# A Minibinder at the Tryptophan Loop of ImmA

A tryptophan sits on a loop of ImmA, an M78-family zinc-dependent peptidase from Halanaerobiales, and two helices of a 64-residue minibinder gather around it. All structures and binding effects here are model predictions, so experiments might tell a different story.

Target: MKVAEVIAKNLKELQDEFNLNQTEMGEIIGVTRQTFAKYLDGERVMDSGKLYKLARYFDKEIDFFLSEKTKREKISFMFRADDPENNFDDKLKNKIAKKFKLYHEIIELSDDPVKDYLPEEYKLKIEGNELNKKEKTAIEKIAEKQRRYMWVDDALNINIFTLFEENNINVIAQEIKDANLDAVSAYSEDKGAYIFINDSRDIPEERKIFSAVHELGHLILHRDQYSKDINELKYANTRIKDIREKAADHFAMAFLVPAKVLKNYDYYFDGYIDLDLIIEKKKEFGVSAKSLIMTLNKYGYIDGKILGALFKKLKEAGYDKKEPEPRDYIRKNEKLFALVRKLVIKEKITINKAAEVLNISVLEMRKLAKKWKNYEYRTA

Starting binder: SMRQLIQEKAREFLGPRSFGKLHRFKMEFRKVEDIEDDEELLRAAKKIMKELFPEFFEEFEKML

A model of the two together, with the target as the first chain:
Amino acid sequence: MKVAEVIAKNLKELQDEFNLNQTEMGEIIGVTRQTFAKYLDGERVMDSGKLYKLARYFDKEIDFFLSEKTKREKISFMFRADDPENNFDDKLKNKIAKKFKLYHEIIELSDDPVKDYLPEEYKLKIEGNELNKKEKTAIEKIAEKQRRYMWVDDALNINIFTLFEENNINVIAQEIKDANLDAVSAYSEDKGAYIFINDSRDIPEERKIFSAVHELGHLILHRDQYSKDINELKYANTRIKDIREKAADHFAMAFLVPAKVLKNYDYYFDGYIDLDLIIEKKKEFGVSAKSLIMTLNKYGYIDGKILGALFKKLKEAGYDKKEPEPRDYIRKNEKLFALVRKLVIKEKITINKAAEVLNISVLEMRKLAKKWKNYEYRTA
Amino acid sequence: SMRQLIQEKAREFLGPRSFGKLHRFKMEFRKVEDIEDDEELLRAAKKIMKELFPEFFEEFEKML
Repeated sequence: MKVAEVIAKNLKELQDEFNLNQTEMGEIIGVTRQTFAKYLDGERVMDSGKLYKLARYFDKEIDFFLSEKTKREKISFMFRADDPENNFDDKLKNKIAKKFKLYHEIIELSDDPVKDYLPEEYKLKIEGNELNKKEKTAIEKIAEKQRRYMWVDDALNINIFTLFEENNINVIAQEIKDANLDAVSAYSEDKGAYIFINDSRDIPEERKIFSAVHELGHLILHRDQYSKDINELKYANTRIKDIREKAADHFAMAFLVPAKVLKNYDYYFDGYIDLDLIIEKKKEFGVSAKSLIMTLNKYGYIDGKILGALFKKLKEAGYDKKEPEPRDYIRKNEKLFALVRKLVIKEKITINKAAEVLNISVLEMRKLAKKWKNYEYRTA
Repeated sequence: SMRQLIQEKAREFLGPRSFGKLHRFKMEFRKVEDIEDDEELLRAAKKIMKELFPEFFEEFEKML
């Protein structure tokens, strides 16, 4: 096979793997779509400079492009097929898939890689377009079992992100600007579970917490919905998507505000409930004011009339788009940072790789590595 | 409860050292955490730590 044809074949596989069009591929190397098409047709041999740019962009050796292969390694991370956020920009999905791949590579290089376990999945039969009482109770029991499994029991307002990391659920929290994305999860049997959290300053921490636990709900209840084939997303039934979202919402509610714990608050919520009480108590659970109101309604403490009145009061107070008395920023990425620090100190990864993984500049990473090595030297 | 105390101390001790080591301890402790007798449960937790991480055992024992 001619070298131009081998390169063309490998380029086509990268396009499919990363869901990039010819214009986007051309931009990486500074050529037009028409010129890139000639590389794909094997009509033109790509020079070494352009090939080097592609190799660095995709974190490949140049030999990757020059090698004939019968099968190609694929990105093995699978997004949930029915995730409403999966139906937007494929370029954004590829960015997040790359972040999960980088995290997985860091785990494989670590001194003590943990076999990827998730909590036991639960296949719940849901027969209608809405959750009935029996189905809601089942989800609540599953959430209670997960709290015990994760060593949370009755504790409130804990750091959910570190909790997930302690239980082998890998969390990446980074800002993505100009995207309508809160969170997304990925799962594969061979690489484990991953949750991406949009860590934008415009998103209240309570919303980030709920979004993370909502994704845990999918990992526990809907594990069979994580697919390798992006085309399967087009076949998802909209009605089934809606009920699975409602189940994950109910799981997140029950995990963050357990009915068992809420009973200790009965004398607060059995009488008159004003907005000040909601704002005070939502902080104890680490949830949004809206989430607590919805939770009280779903557990039967308030009816729809009281729910509507409380939401109207939130709007009148200016809290329809702002969280009242929002909690402080929660530090995230603790596991990823700890793993990268160890690998950098041991010189198992380059500064460039560490910078890419942590999403910081190479200059910042060099400063950080110098501080880490100086601390190690002084404390010996 | 004794179970919860052991869980808190294990998290405090192993979490800063390694998420992987904490997870390994969690996996083994889940097998015995329903033991109702506090002294028996504590002995089981110490045995797990000694078997998994003998290099840390003396320091861990002092925390309990």

Residues numbered above 100, including that tryptophan, Trp151, belong to the target; lower numbers belong to the binder. Each round makes one change to the best design so far.

## The first helix and Trp151

Round 1 tries p.Pro16Ser, at a first-helix proline with no steady target contact. The predicted verdict is that it is inconsequential. Serine makes no lasting contact either, and although Arg3 stops resting against Arg148, the position seems tolerant. Proline stays.

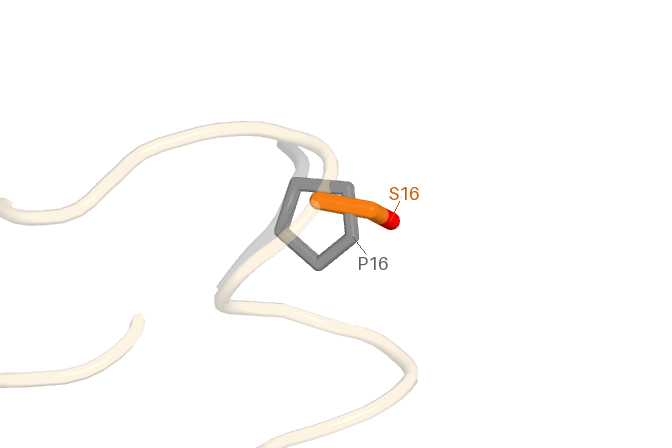
The p.Pro16Ser site, with no target residue near enough to draw; close-ups show old side chains in gray, new ones in orange and target residues in blue. Throughout, dashed lines are the polar contacts of just the one model drawn; only those that persist from model to model count as bonds in the text.

Round 2 makes p.Gln7Tyr, replacing a glutamine that lies against Trp151. Predicted binding is far weaker. The variant has no reliable docked arrangement, so its contacts cannot be read. A bulky ring may simply not fit here.

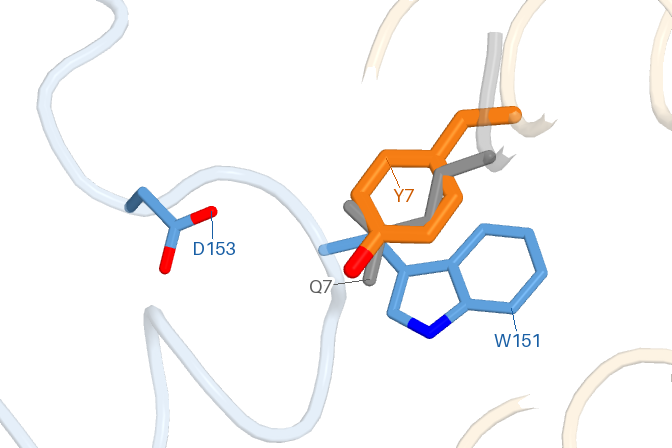
The p.Gln7Tyr change with Trp151 and Asp153.

## The second helix and the outskirts

Round 3 brings p.His23Tyr to the second helix, where histidine nestles against Val114, Asn167 and Asn168. Honestly, this mutant looks like an improvement in the model. Tyrosine keeps that packing and adds a hydrogen bond to Tyr149, while Arg11 loses one to the Met150 backbone. The longer aromatic side chain probably reaches a partner that histidine cannot. This becomes the best design so far.

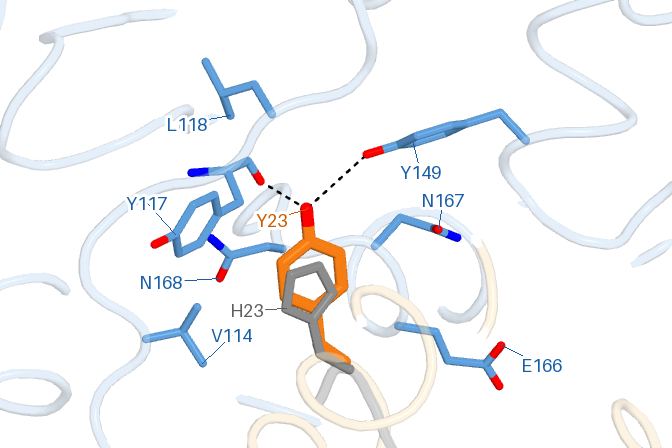
The p.His23Tyr change among Val114, Tyr149, Asn167 and Asn168.

Round 4 tests p.Glu58Lys in the fourth helix, where glutamate has no regular target partner. The change seems inconsequential for predicted binding. Lysine finds no partner either, so the charge reversal is probably too remote to matter, and it is not kept.

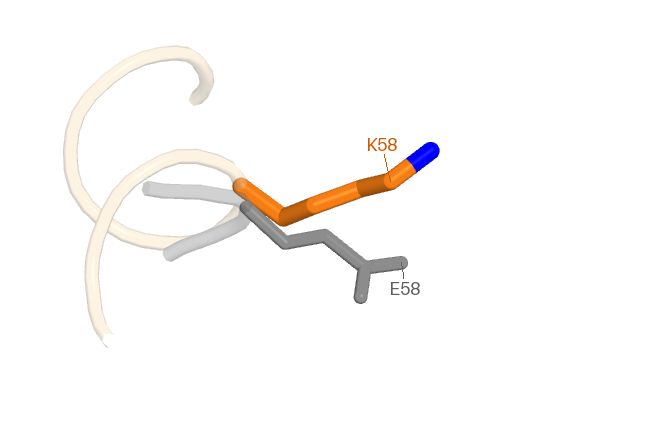
The p.Glu58Lys site, with no target residue close enough to show.

## Helical surfaces and loop edges

Round 5 introduces p.Phe19Leu. This second-helix phenylalanine spreads across Thr162, Glu165, Glu166, Glu334 and Lys335. The computed verdict is detrimental. Leucine no longer reaches Thr162 or Glu334; elsewhere, Phe29 leaves Trp151 and Arg30 loses hydrogen bonds. A broad ring likely covers this patch better, since even charged target side chains offer carbon stems to lean on.

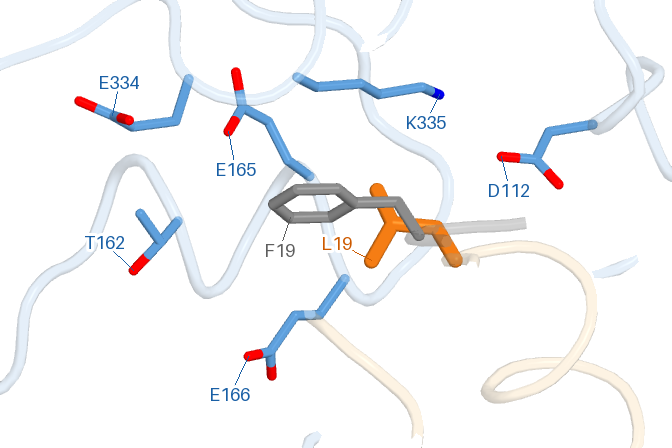
The p.Phe19Leu change with Thr162, Glu165, Glu166, Glu334 and Lys335.

Round 6 is p.Arg3Gly, removing a first-helix arginine that pairs with Asp153 while sitting near the like-charged Arg148. Binding is predicted to be weaker. Glycine holds no steady contact, and the Lys26–Glu166 and Asp34–Arg148 salt bridges also disappear, as does Phe29's contact with Trp151. The lost charge pair and glycine's poor fit in helices could both contribute.

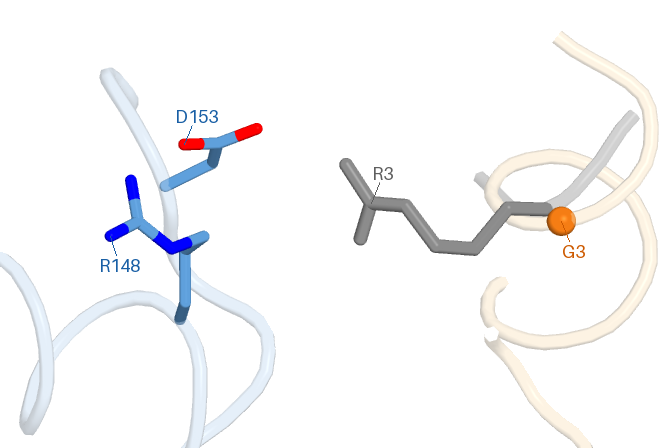
The p.Arg3Gly change beside Arg148 and Asp153.

Round 7 tries p.Phe19Met, on the ring that spans the patch from Thr162 to Lys335. In the model, this mutant looks like a step backward. Methionine touches only Glu166 and Lys335. As with leucine, a nonpolar side chain alone falls short, suggesting that the ring's flat breadth matters.

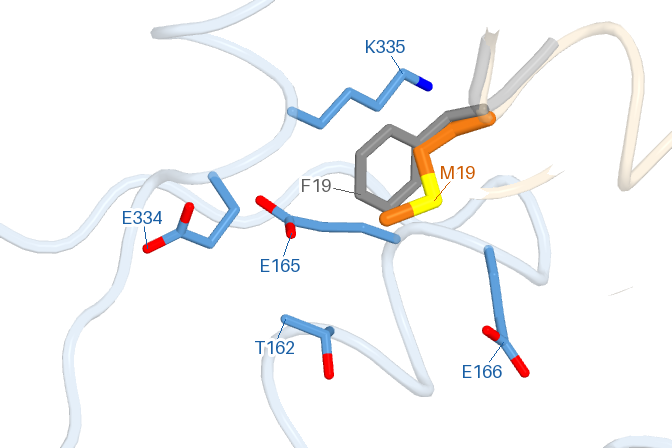
The p.Phe19Met change with Thr162, Glu165, Glu166, Glu334 and Lys335.

Round 8 makes p.Gly20Tyr, at a second-helix glycine that just grazes Asp112 and Val114. It seems unfavorable to predicted binding. Tyrosine presses against Asp112, Pro113 and Val114, so added contact is not automatically useful. Crowding against this loop is plausible, though the contacts don't establish it.

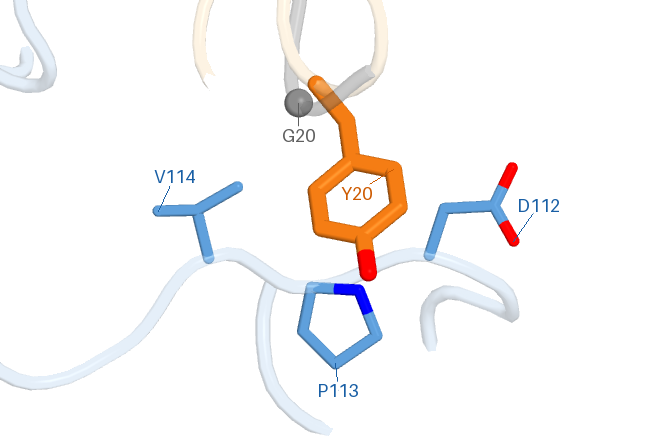
The p.Gly20Tyr change against Asp112, Pro113 and Val114.

## The middle of the second helix

Round 9 tests p.Lys26Ser. The lysine rests on Trp151 and forms a salt bridge with Glu166. The prediction rates the change as inconsequential. Serine still touches Trp151 but gives up the bridge. Meanwhile, Arg11 gains hydrogen bonds to the backbone of Met150 and Trp151, and Glu33 gains one to Trp151, which may compensate. Lysine stays.

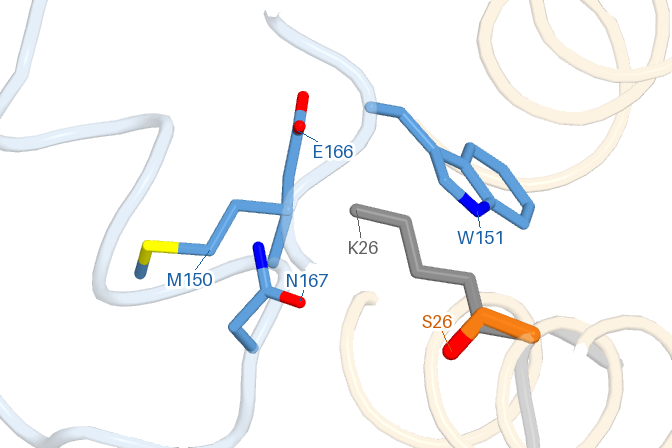
The p.Lys26Ser change with Met150, Trp151, Glu166 and Asn167.

Round 10 introduces p.Tyr23Arg, replacing the tyrosine that contacts Val114, Asn167 and Asn168 and hydrogen-bonds to Tyr149. Modelled binding is far weaker. Arginine pairs with Asp112, leans on Tyr117 and hydrogen-bonds to Asn168, abandoning Val114, Asn167 and Tyr149. Phe19 also loses part of its patch, and Arg17 its backbone bond to Lys342. A new salt bridge apparently cannot replace a well-seated ring.

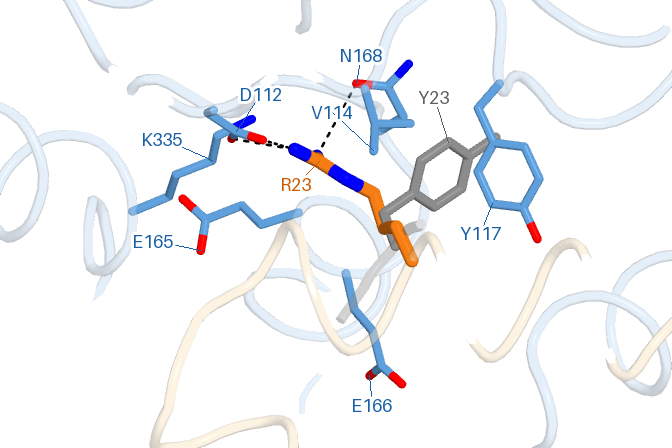
The p.Tyr23Arg change with Asp112, Val114, Tyr117 and Asn168.

Round 11 brings p.Phe25Tyr to a ring lying against Trp151. This mutant looks like an improvement in the prediction. Tyrosine keeps the same packing and shows no new hydrogen bond, so the contacts don't explain the gain. It joins Tyr23 in the best design so far.

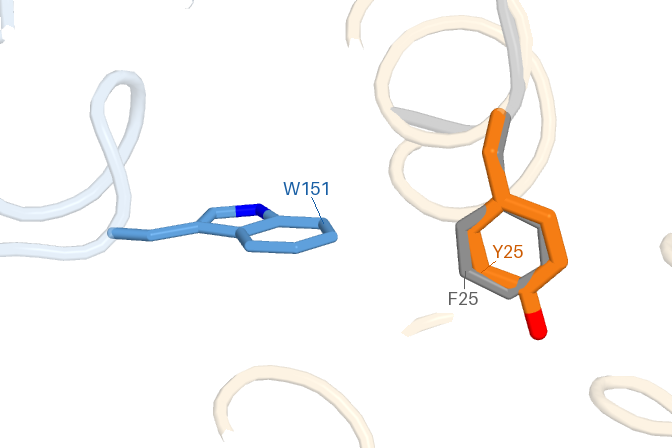
The p.Phe25Tyr change beside Trp151.

## Around the acidic residues

Round 12 is p.Met27Gln, at a second-helix methionine touching Asp116. The change appears to make little difference to computed binding. Glutamine keeps the contact and adds a hydrogen bond to Asp116, which may merely replace bonds both groups could make with water. Methionine stays.

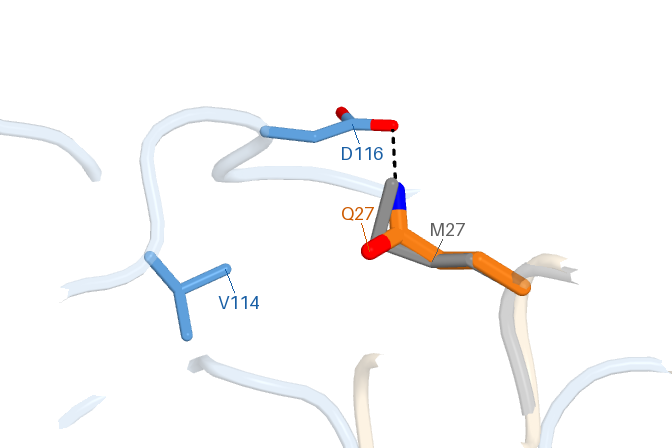
The p.Met27Gln change with Val114 and Asp116.

Round 13 tries p.Gln4Lys, where the first-helix glutamine hydrogen-bonds to Asp153. The predicted verdict is neutral. Lysine rests against Asp153 without forming a salt bridge, a reminder that neighboring opposite charges need not pair up. Glutamine is retained.

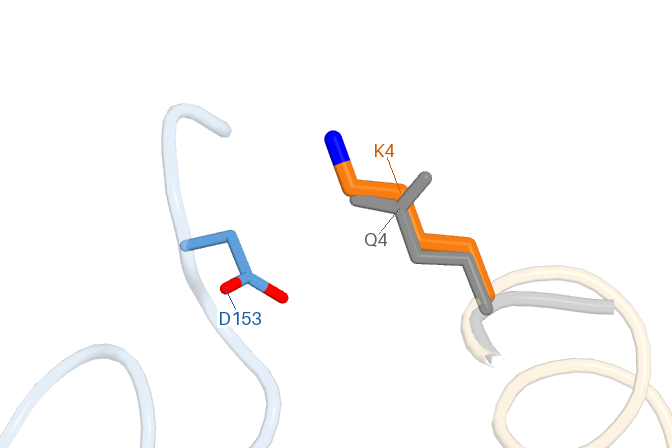
The p.Gln4Lys change next to Asp153.

Round 14 makes p.Arg11Glu. This first-helix arginine lies on Trp151 and forms a salt bridge with Glu166. Predicted binding is weaker. Glutamate still touches Trp151 but puts a negative charge near Glu166, and Lys26 loses its links to Glu166 and Asn167. Trading attraction for repulsion is the likely cost.

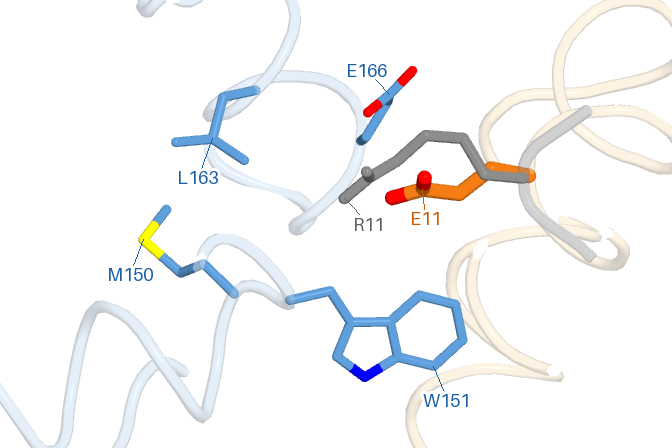
The p.Arg11Glu change with Met150, Trp151, Leu163 and Glu166.

## Beside Tyr149 and Glu166

Round 15 tests p.Tyr23Asp, at the ring that sits among Val114, Asn167 and Asn168 and bonds to Tyr149. Honestly, the model makes this look like a step backward. Aspartate keeps those packing partners but misses Tyr149, and Lys26 loses its hydrogen bond to Asn167. Histidine, arginine and aspartate all lack the Tyr149 bond and all fare worse than tyrosine, suggesting that the ring and its hydroxyl suit this spot.

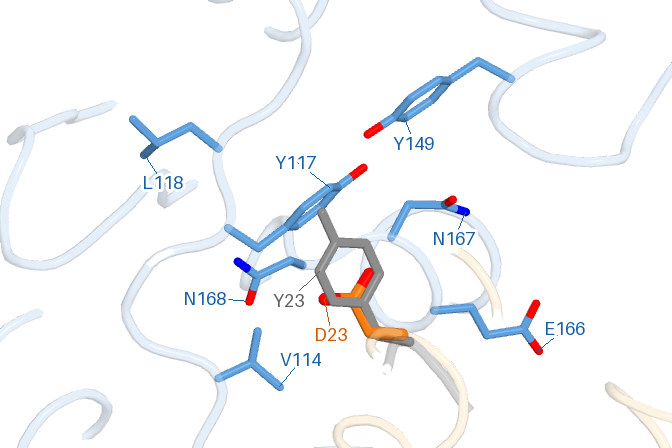
The p.Tyr23Asp change among Val114, Tyr149, Asn167 and Asn168.

Round 16 introduces p.Arg11Tyr, replacing the arginine that links Trp151 and Glu166. It seems strongly unfavorable to predicted binding. Tyrosine touches and hydrogen-bonds to Glu166 but leaves Trp151, and Lys26 again loses its salt bridge. Both replacements at position 11 remove the positive charge. Tyrosine also gives up the tryptophan contact, which may explain its larger penalty.

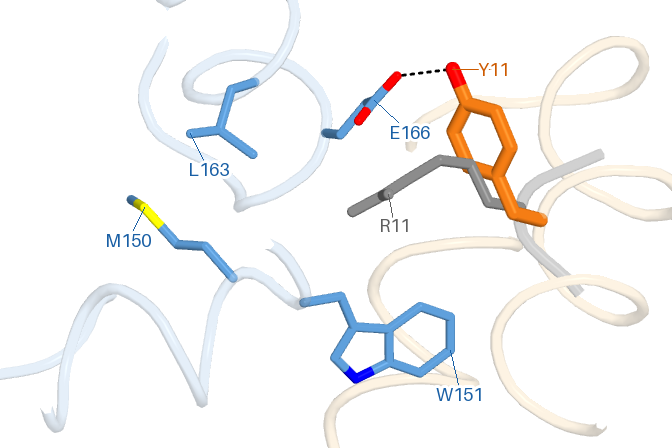
The p.Arg11Tyr change with Met150, Trp151, Leu163 and Glu166.

## The whole interface

The best design overall carries p.His23Tyr and p.Phe25Tyr. It is predicted to bind far better than the starting design, with a confidently modelled interface.

Final binder: SMRQLIQEKAREFLGPRSFGKLYRYKMEFRKVEDIEDDEELLRAAKKIMKELFPEFFEEFEKML

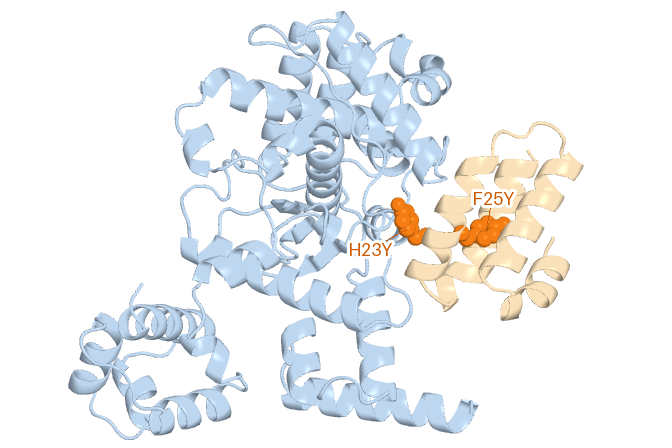
The final complex, with the target in pale blue, the binder in pale orange and the side chains changed by p.His23Tyr and p.Phe25Tyr as orange spheres.

So what does ImmA want? Around Trp151, the predictions favor tyrosine over phenylalanine at binder position 25, a slim glutamine over tyrosine at 7, and an arginine at 11 that also pairs with Glu166. Along the second helix, they favor a broad phenylalanine ring at 19 and a tyrosine at 23 that reaches Tyr149. Arg3 is worth keeping beside Asp153. Arg30 and Asp34 also contact the target, at Tyr149 and Arg148, but remain untested.

Positions 4, 16, 26, 27 and 58 tolerate the one substitution tried at each. The predictions argue against bulky rings at 7, 11 and 20, aliphatic replacements at 19, glycine at 3, a negative charge at 11, and charged residues at 23.